# Tuning an antibody Fv against an acyl carrier protein

A loop tyrosine is the landmark of this site on the acyl carrier protein from Sandarakinorhabdus. Around it lie a hydrophobic helical surface and a charged patch of arginine and glutamate.

Target sequence: MTLIDQIRDVFLTELGIPEEEFAPTLAYGAIPEWDSASHMVIVTALEERFGIMFESDELVELSTVARIEEALKAKGVEDGGAA

Starting Fv: VH: DVQLQESGPSLVKPSQTLSLTCSVTGDSATNNDLSWIRKFPGNRLEYMGFVFFMDLTYYNPSLKSRISITRDTSKNQYYLDLNSVTTEDTATYYCANFLLDYWGQGTLVTVSA VL: DIVLTQSPATLSVTPGNSVSLSCRASQSISVALHWYQQKSHESPRLLIKYASQRVSGIPSRFSGSGSGTDFTLSINSVETEDFGMYFCQQDKTSLRTFGGGTKLEIK

Modelled complex:
């Protein structure tokens, strides 16, 4: 599975959204399912799935799927694996 | 529907602190975040920063030593404080949500002796 | 900082004609480019997000295209209500930046 596929699994699972709402451009606050509470749920799920930790000042950087992918890559996470 | 309204003084003296309030009404489900943007004479827009849930903030590095963005969730109000202003801070100040798709009407602040 | 250069600075057009407005980024921003309209005495209004996604309620005569560094806002058959300022804005980074604007005015 690619990194983006794994991110999709987290979003579909934790937000309960249909697959067609998921896209690299999907942003915090653009849909009602992605709000401040569910943002922290997503972050925690990503940390658990990839075995990484985000610092509190990084949380504001995780505002779109594309930025989440970039942040995971910056932590050394690659397609098909944990960091 | 979300509505944003800026309020505060229209005239501030150099070296003072510019203090503005953004009042938010409507659906509070989208109201855990707020941005401040200003428009200078001559139509240049500058993103100033935002406050996010849990009081997490981001500030434009050019303003970081002078700016504070805070909130009071019990009042649905957000605050901009800009310290040590000069005439170069004369601008129309807007509040907007994080996605910048809802904007207030703006308030002109003139910095003059 | 990511610099957005808009051209032309002013565009004069007769209503009914079509126009294109340009925004060029100093480095690649992928599709993280958004277009706003601001009329006199009004706040900015989001028209297009992510280069090409028209916001709900925006007339279909507005369309956007581009990726990377070169972006275009197209207005087919300009109407009198379309005159005003147009700004591009990027949010590839947390420091969002705006272009200098294009003034669309009646010829």
């Amino acid at each position: 599975m690619t990194l983006i596929d794994q991110i999709r699994d987290v979003f579909l699972t934790e937000l309960g959204i249909p697959e067609e709402e998921f896209a690299p451009t999907l942003a915090y606050g653009a849909i009602p399912e992605w709000d401040s509470a569910s943002h922290m749920v997503i972050v925690t799920a990503l940390e658990e799935r990839f075995g990484i930790m985000f610092e509190s000042d990084e949380l504001v950087e995780l505002s779109t799927v594309a930025r989440i992918e970039e942040a995971l890559k910056a932590k050394g996470v690659e397609d098909g694996g944990a960091a | 529907d979300v509505q944003l309204q800026e309020s505060g003084p229209s005239l501030v003296k150099p070296s003072q602190t510019l203090s503005l309030t953004c009042s938010v009404t409507g659906d509070s489900a989208t109201n855990n975040d707020l941005s401040w943007i200003r428009k200078f004479p001559g139509n240049r827009l500058e993103y100033m920063g935002f406050v996010f849930f849990m009081d997490l903030t981001y500030y434009n590095p050019s303003l970081k030593s002078r700016i504070s963005i805070t909130r009071d969730t019990s009042k649905n109000q957000y605050y901009l404080d800009l310290n040590s202003v000069t005439t170069e801070d004369t601008a129309t100040y807007y509040c907007a949500n994080f996605l910048l798709d809802y904007w207030g009407q703006g308030t002109l602040v003139t910095v003059s002796a | 900082d990511i610099v957005l250069t808009q051209s032309p600075a002013t565009l004069s057009v007769t209503p009914g004609n079509s126009v294109s407005l340009s925004c060029r980024a100093s480095q690649s921003i992928s599709v993280a480019l958004h277009w706003y309209q601001q009329k006199s005495h009004e706040s900015p209004r989001l028209l297009i997000k992510y280069a090409s996604q028209r916001v709900s309620g925006i007339p279909s005569r507005f369309s956007g295209s581009g990726s990377g560094t070169d972006f275009t806002l197209s207005i087919n058959s300009v109407e009198t209500e379309d005159f005003g300022m147009y700004f591009c804005q990027q949010d590839k980074t947390s420091l969002r930046t705006f272009g200098g604007g294009t003034k669309l005015e009646i010829k």

All structures and effects here are computed by comparing predicted complexes, and none is measured. Numbering runs sequentially along each chain, not by an antibody scheme. H: and L: mark the binder's heavy and light chains, and unprefixed residues belong to the target. Each trial modifies the parent, the best design so far.

At the start, heavy-chain phenylalanines and leucines cover Tyr28, Val60 and their surroundings. In the light chain, L:Tyr50 rests on Thr25, while CDR-L3 makes polar contacts with Glu61, Arg67 and Glu70.

## Trial 1: H:L99Q/L:V31T

H:L99Q/L:V31T appears detrimental to predicted binding, so the parent stays. In CDR-H3, H:Leu99 lies against Gly29 and Ala30. Glutamine shifts toward Tyr28 and hydrogen-bonds to its backbone, but leaves Ala30. Either residue at L:31 only grazes Thr25. The new bond may not repay the lost nonpolar cover.

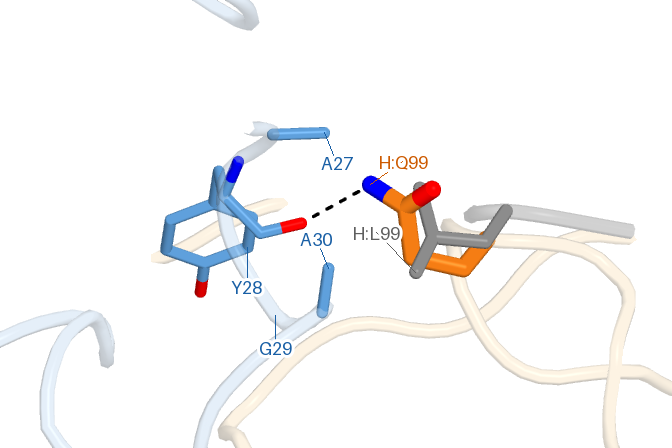
H:L99Q beside Tyr28, Gly29 and Ala30, with the old side chain gray, the new one orange and target residues blue. These views use one predicted model apiece and draw its polar contacts as dashes; only those that persist from model to model count as bonds in the text.

## Trial 2: H:F98D/L:Y50R

The modelled interface of H:F98D/L:Y50R is likely far worse than the parent's. H:Phe98 in CDR-H3 packs against Tyr28 and Ser63, and L:Tyr50 in CDR-L2 against Thr25. The variant has no reliable pose, so its contacts are unknown. Replacing two rings with charges at uncharged surfaces is a plausible cause.

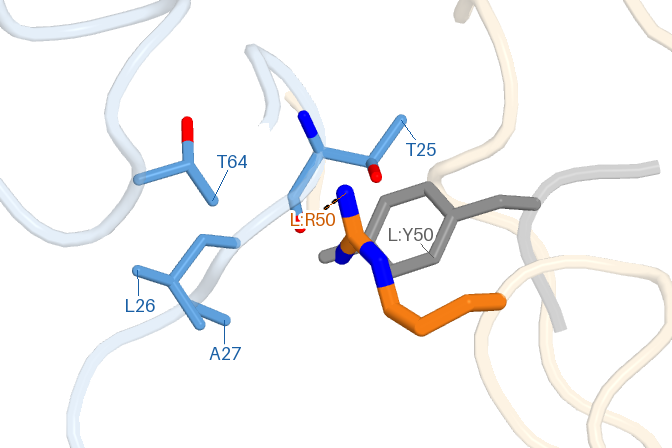
L:Y50R with Thr25, Ala27 and Thr64.

## Trial 3: H:N32H/H:F52L

H:N32H/H:F52L seems to diminish predicted affinity. H:Phe52 in CDR-H2 spans Tyr28 and Val60, whereas leucine only brushes Tyr28. In CDR-H1, histidine gives up the faint contact of H:Asn32 with Ser36. The lost ring is the likelier cause, since it did more at the interface.

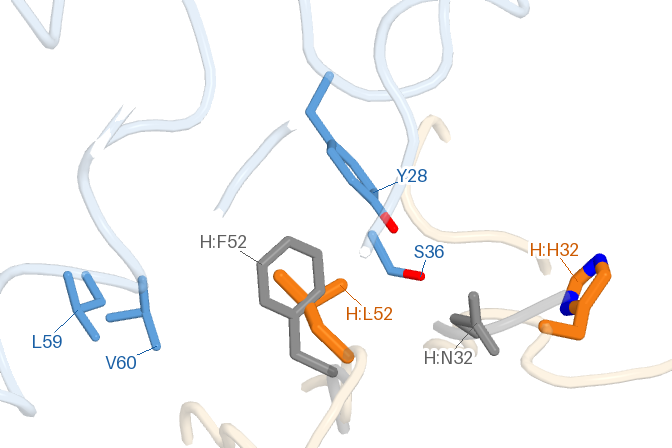
H:F52L and H:N32H with Tyr28, Ser36 and Val60.

## Trial 4: H:F52V/H:L99I

With H:F52V/H:L99I built in, the target is predicted to find a looser partner. Isoleucine keeps the leucine's contacts with Gly29 and Ala30, but H:Val52 leaves Tyr28 and scarcely reaches Val60. As in trial 3, a smaller aliphatic side chain seems unable to bridge the two.

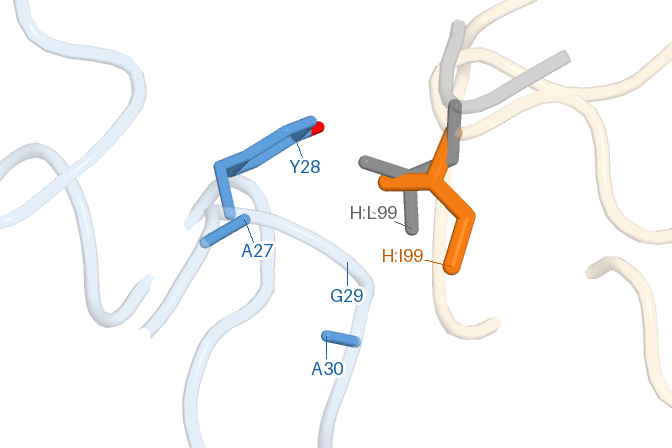
H:L99I with Tyr28, Gly29 and Ala30.

## Trial 5: H:F53Y/L:S30D/L:Y50F

Given H:F53Y/L:S30D/L:Y50F, the variant is expected to surpass the parent, and it becomes the new parent. In CDR-H2, H:Phe53 packed on Tyr28, Ser36, His39 and Met40. Tyrosine keeps the last two and adds a hydrogen bond to His39. L:Phe50 still rests on Thr25 without its hydroxyl.

L:Ser30 in CDR-L1 had no stable contact, and aspartate there sits near the like-charged Glu70, normally a liability. The His39 bond is the most evident gain, though no substitution is tested alone.

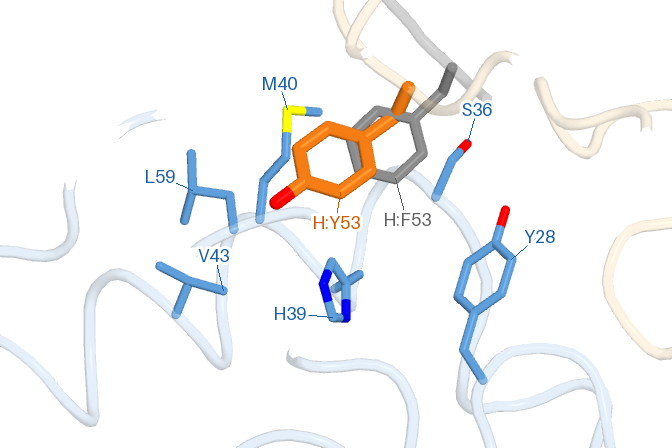
H:F53Y with Tyr28, Ser36, His39 and Met40.

## Trial 6: H:F50Y/H:F52V/H:M54N

H:F50Y/H:F52V/H:M54N underperforms the parent by a wide predicted margin and yields no dependable pose. In the parent, these CDR-H2 residues pack on Val60, Tyr28 and Met40, respectively. Adding polarity at two hydrophobic contacts while shrinking the third may remove too much of what seats the loop.

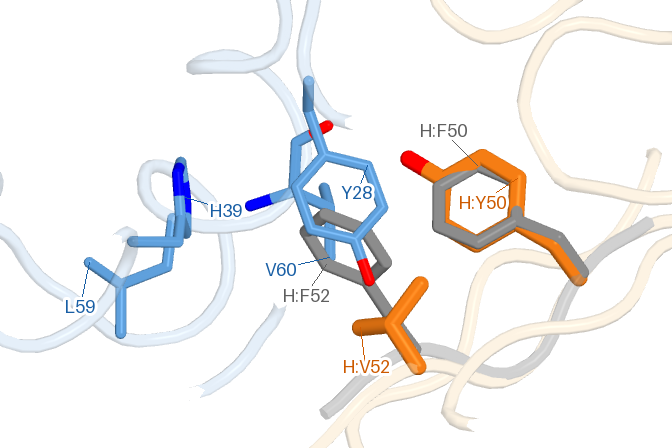
H:F52V and H:F50Y laid onto the parent's pose, with Tyr28, His39 and Val60.

## Trial 7: H:T30S/L:D91I

H:T30S/L:D91I appears highly detrimental to modelled binding. L:Asp91 in CDR-L3 holds Arg67 through a salt bridge and a backbone hydrogen bond. Isoleucine makes neither and only skims Ser63. Serine at H:30 drops a marginal contact with Ser36.

The pose shifts. H:Tyr53 trades His39 packing for Ala37, H:Met54 leaves Met40 and H:Asp33 leaves Tyr28, while H:Phe52 picks up Ser36 and H:Leu99 picks up Tyr28. This suggests that the charge pair helps position the whole Fv.

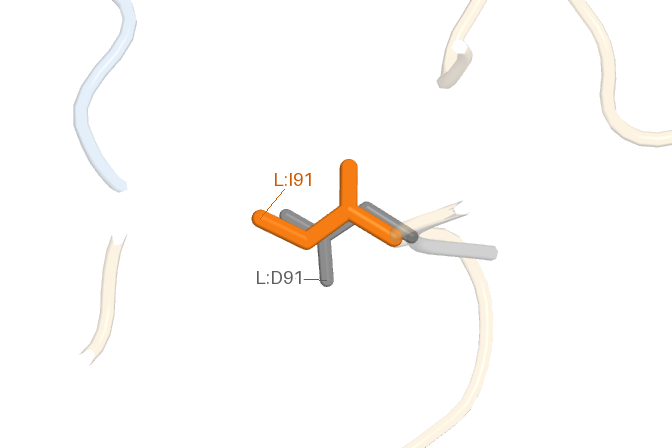
L:D91I with the old binder laid onto the new pose, and no target residue near enough to draw.

## Trial 8: H:Y53M/H:T57L/H:L99F

For H:Y53M/H:T57L/H:L99F, the computed interface is likely much poorer than the parent's, and no trustworthy pose emerges. Methionine cannot reproduce the tyrosine's bond to His39, and phenylalanine may be too bulky where H:Leu99 meets Gly29 and Ala30. H:Thr57 in CDR-H2 had only grazed Val60. The three effects cannot be separated.

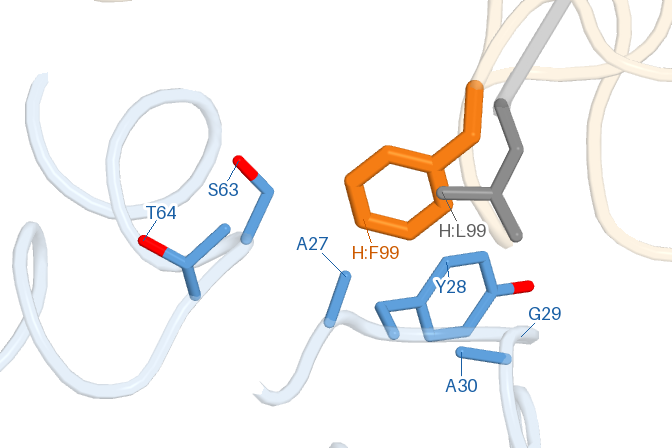
H:L99F laid onto the parent's pose, with Tyr28, Gly29 and Ala30.

## Trial 9: H:T57N/L:D91M/L:S94K

H:T57N/L:D91M/L:S94K seems to diminish predicted affinity sharply, leaving the pose unresolved. Methionine removes the charge that paired with Arg67. Lysine replaces L:Ser94, which hydrogen-bonds to Glu61, and could bring a positive charge near Arg67. H:Thr57 had little contact to lose, so the CDR-L3 substitutions are the stronger suspects.

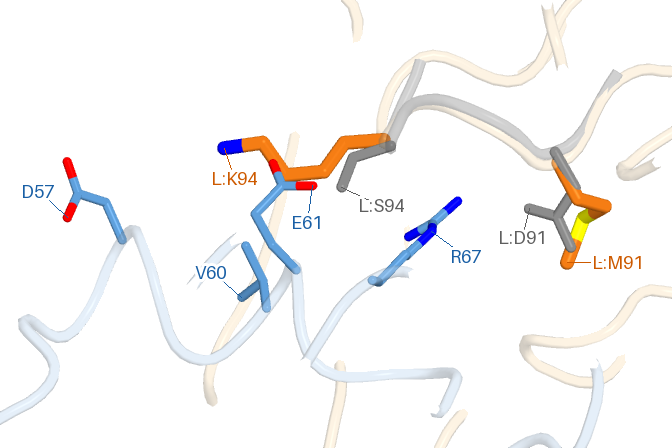
L:S94K and L:D91M laid onto the parent's pose, with Val60, Glu61 and Arg67.

## Trial 10: H:M54L/L:S94N

If H:M54L/L:S94N is introduced, the target is predicted to find a tighter partner, so both substitutions carry forward. Where the parent's serine bonds only to Glu61, L:Asn94 also reaches Arg67. An amide both donates and accepts hydrogen bonds, which suits neighbors of opposite charge.

This may outweigh several losses: H:Leu54 hardly reaches Met40, H:Asp33 no longer packs on Tyr28, and L:Asp91 loses its backbone bond to Arg67.

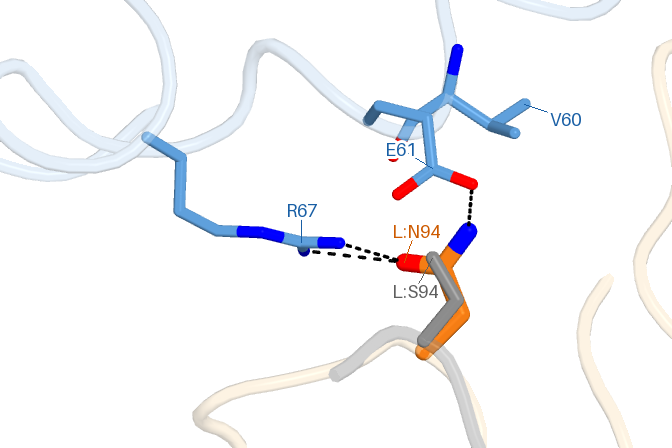
L:S94N with Val60, Glu61 and Arg67.

## Trial 11: H:L56G/H:F98L

Given H:L56G/H:F98L, the variant is expected to fall far short of the parent. H:Leu56 in CDR-H2 covers Ser56, Leu59 and Val60, while glycine retains only a trace of contact with Val60. H:Leu98 keeps Tyr28 but loses Ser63. H:Phe52 gains packing on His39 and Leu59, apparently too little to make up for the missing bulk.

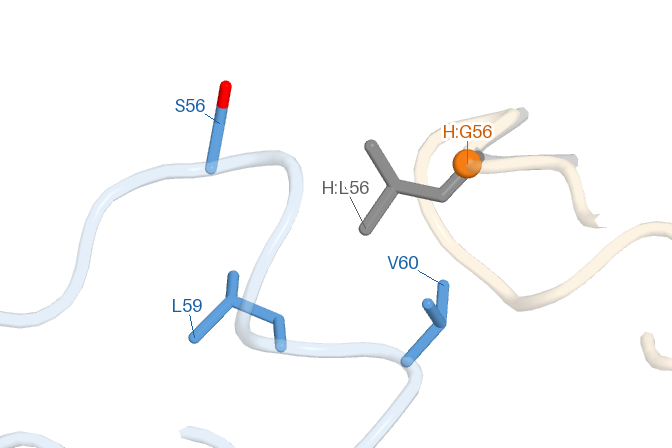
H:L56G with Ser56, Leu59 and Val60.

## Trial 12: L:F50N/L:N94Y

L:F50N/L:N94Y stands well below the parent in predicted binding. L:Tyr94 packs on Val60 and Glu61 and bonds to their backbone, but gives up the asparagine's bonds to the Glu61 side chain and Arg67. L:Asn50 still contacts Thr25, yet nearby L:Gln53 loses its hydrogen bond to that residue. H:Asp33 regains Tyr28 packing. Either set of lost bonds could account for the drop.

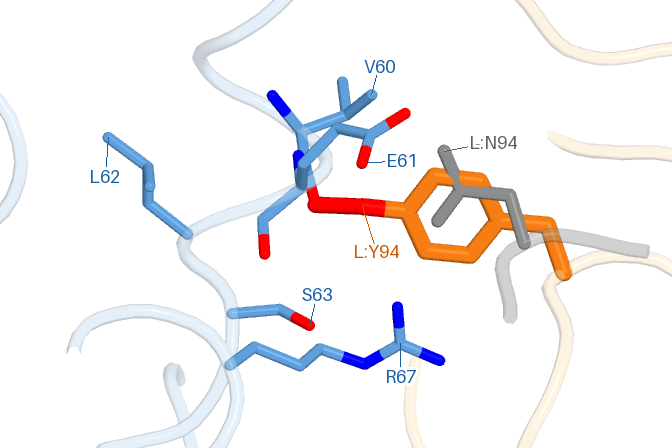
L:N94Y with Val60, Glu61 and Arg67.

## Trial 13: H:F50L/L:L95N

H:F50L/L:L95N appears beneficial to predicted binding and becomes the parent. Leucine packs on Val60 as phenylalanine did, and neither residue at L:95 in CDR-L3 has a stable target contact, so the substituted positions do not explain the gain directly.

Elsewhere, H:Asp33 packs on Tyr28, H:Phe52 reaches His39 and L:Asp91 recovers its backbone bond to Arg67, while H:Leu56 leaves Val60. The substitutions may let the neighboring loops settle more favorably.

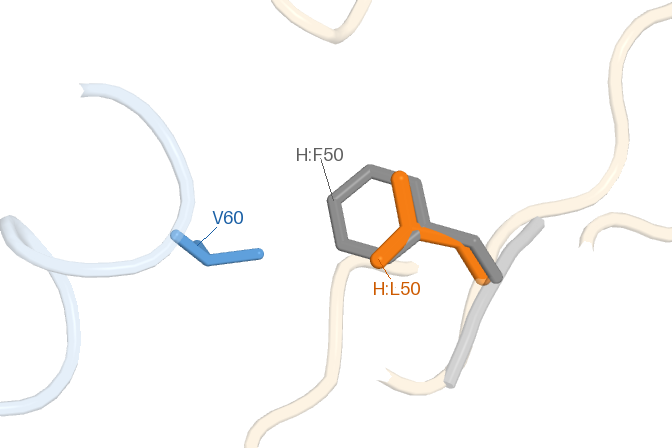
H:F50L with Val60.

## Trial 14: H:L50S/L:N94T

The modelled interface of H:L50S/L:N94T is likely far weaker than the parent's. H:Ser50 loses Val60, and although H:Leu56 and H:Tyr58 now pack there, H:Phe52 comes off Tyr28 and His39. L:Thr94 still bonds to Glu61 and Arg67, but lacks the backbone bonds to Val60 and Glu61 and the Glu61 packing that asparagine has in this parent. Both smaller side chains probably underfill the space around Val60.

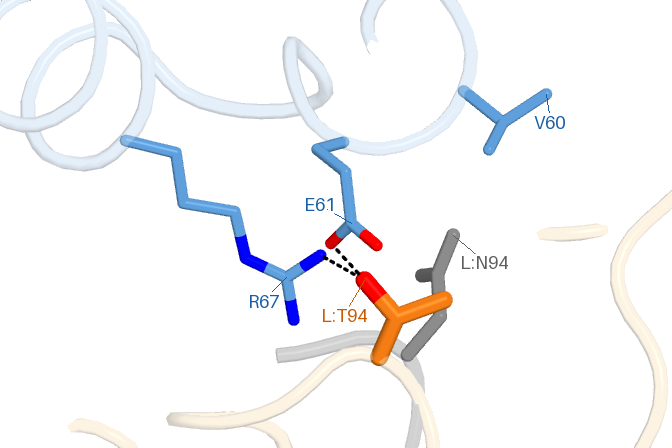
L:N94T with Val60, Glu61 and Arg67.

## Trial 15: H:Y58V/L:N94Y

H:Y58V/L:N94Y seems to reduce computed affinity. H:Tyr58 in CDR-H2 lightly contacts Val60 and Glu61, and valine only the former. L:Tyr94 again packs on both, keeping a bond to the Glu61 backbone but none to Arg67. L:Thr93 also loses its backbone bond to Arg67.

L:Arg96 moves away from the like-charged Arg67, and H:Thr30 gains a backbone bond to Ser36. As in trial 12, ring packing seems a poor exchange for the asparagine's network.

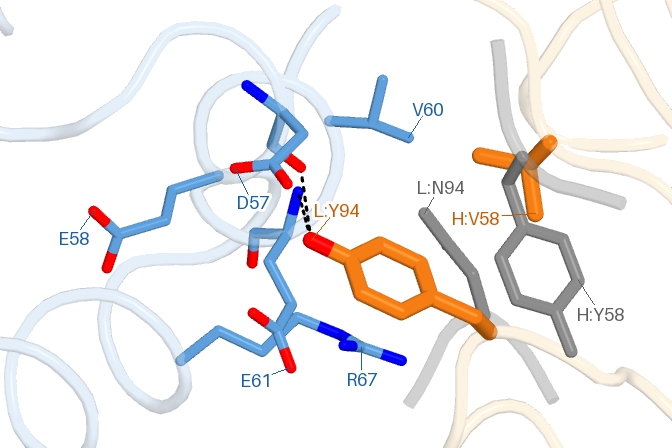
L:N94Y and H:Y58V with Val60, Glu61 and Arg67.

## Trial 16: H:Y53W/H:Y58S/L:F50H

With H:Y53W/H:Y58S/L:F50H in place, the target is expected to find a much looser partner. Tryptophan keeps Ser36, His39 and Met40 and adds Tyr28, but forfeits the His39 hydrogen bond. H:Ser58 just brushes Val60, and L:His50 stays on Thr25.

H:Leu56 replaces H:Leu50 on Val60, while L:Asp91 loses its salt bridge and L:Asn94 a bond to Glu61. The extra aromatic surface apparently cannot offset these polar losses.

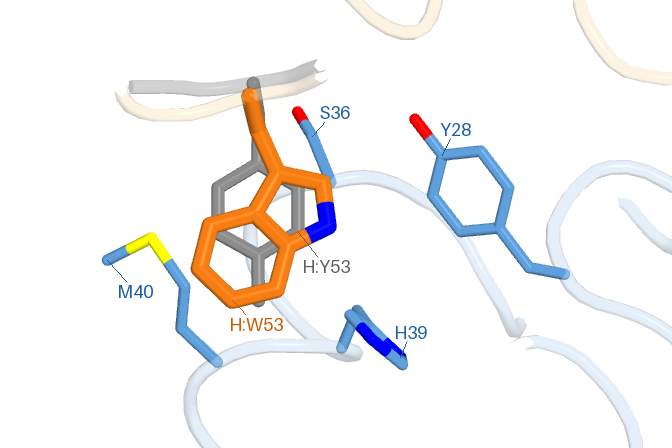
H:Y53W with Tyr28, Ser36, His39 and Met40.

## The resulting design

The best design comes from trial 13 and carries H:F50L/H:F53Y/H:M54L/L:S30D/L:Y50F/L:S94N/L:L95N. It is predicted to bind far better than the starting Fv, and its interface is modelled with confidence.

Final Fv: VH: DVQLQESGPSLVKPSQTLSLTCSVTGDSATNNDLSWIRKFPGNRLEYMGLVFYLDLTYYNPSLKSRISITRDTSKNQYYLDLNSVTTEDTATYYCANFLLDYWGQGTLVTVSA VL: DIVLTQSPATLSVTPGNSVSLSCRASQSIDVALHWYQQKSHESPRLLIKFASQRVSGIPSRFSGSGSGTDFTLSINSVETEDFGMYFCQQDKTNNRTFGGGTKLEIK

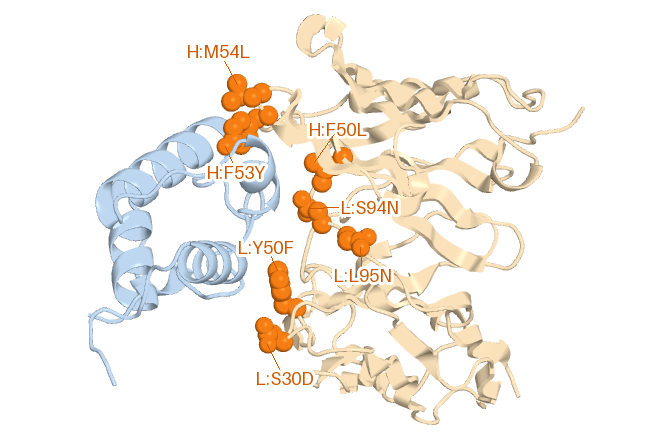
The final complex, with the target pale blue, the binder pale orange and side chains that differ from the start as orange spheres.

## What this target wants

Every trial combines substitutions, so single-position preferences are inferences. Around Tyr28, the predictions favor phenylalanines at H:52 and H:98, with H:Asp33 hydrogen-bonding to the tyrosine and H:Leu99 covering Gly29 and Ala30. H:53 suits a tyrosine that packs on Met40 and bonds to His39. Leucines at H:50 and H:56 cover Val60 and Leu59, and L:Phe50 rests on Thr25 beside a bond from L:Gln53.

At the charged patch, the predictions favor L:Asp91 opposite Arg67, L:Lys92 opposite Glu70, and L:Asn94 linking Glu61, Arg67 and the Val60 backbone. Like charges remain at L:Asp30 and L:Arg96, tolerated but not shown to help.

They disfavor shrinking H:52 or H:56, putting polar or charged groups in place of the hydrophobic contacts, removing the charge at L:91, and trading the hydrogen bonds at H:53 or L:94 for a larger ring.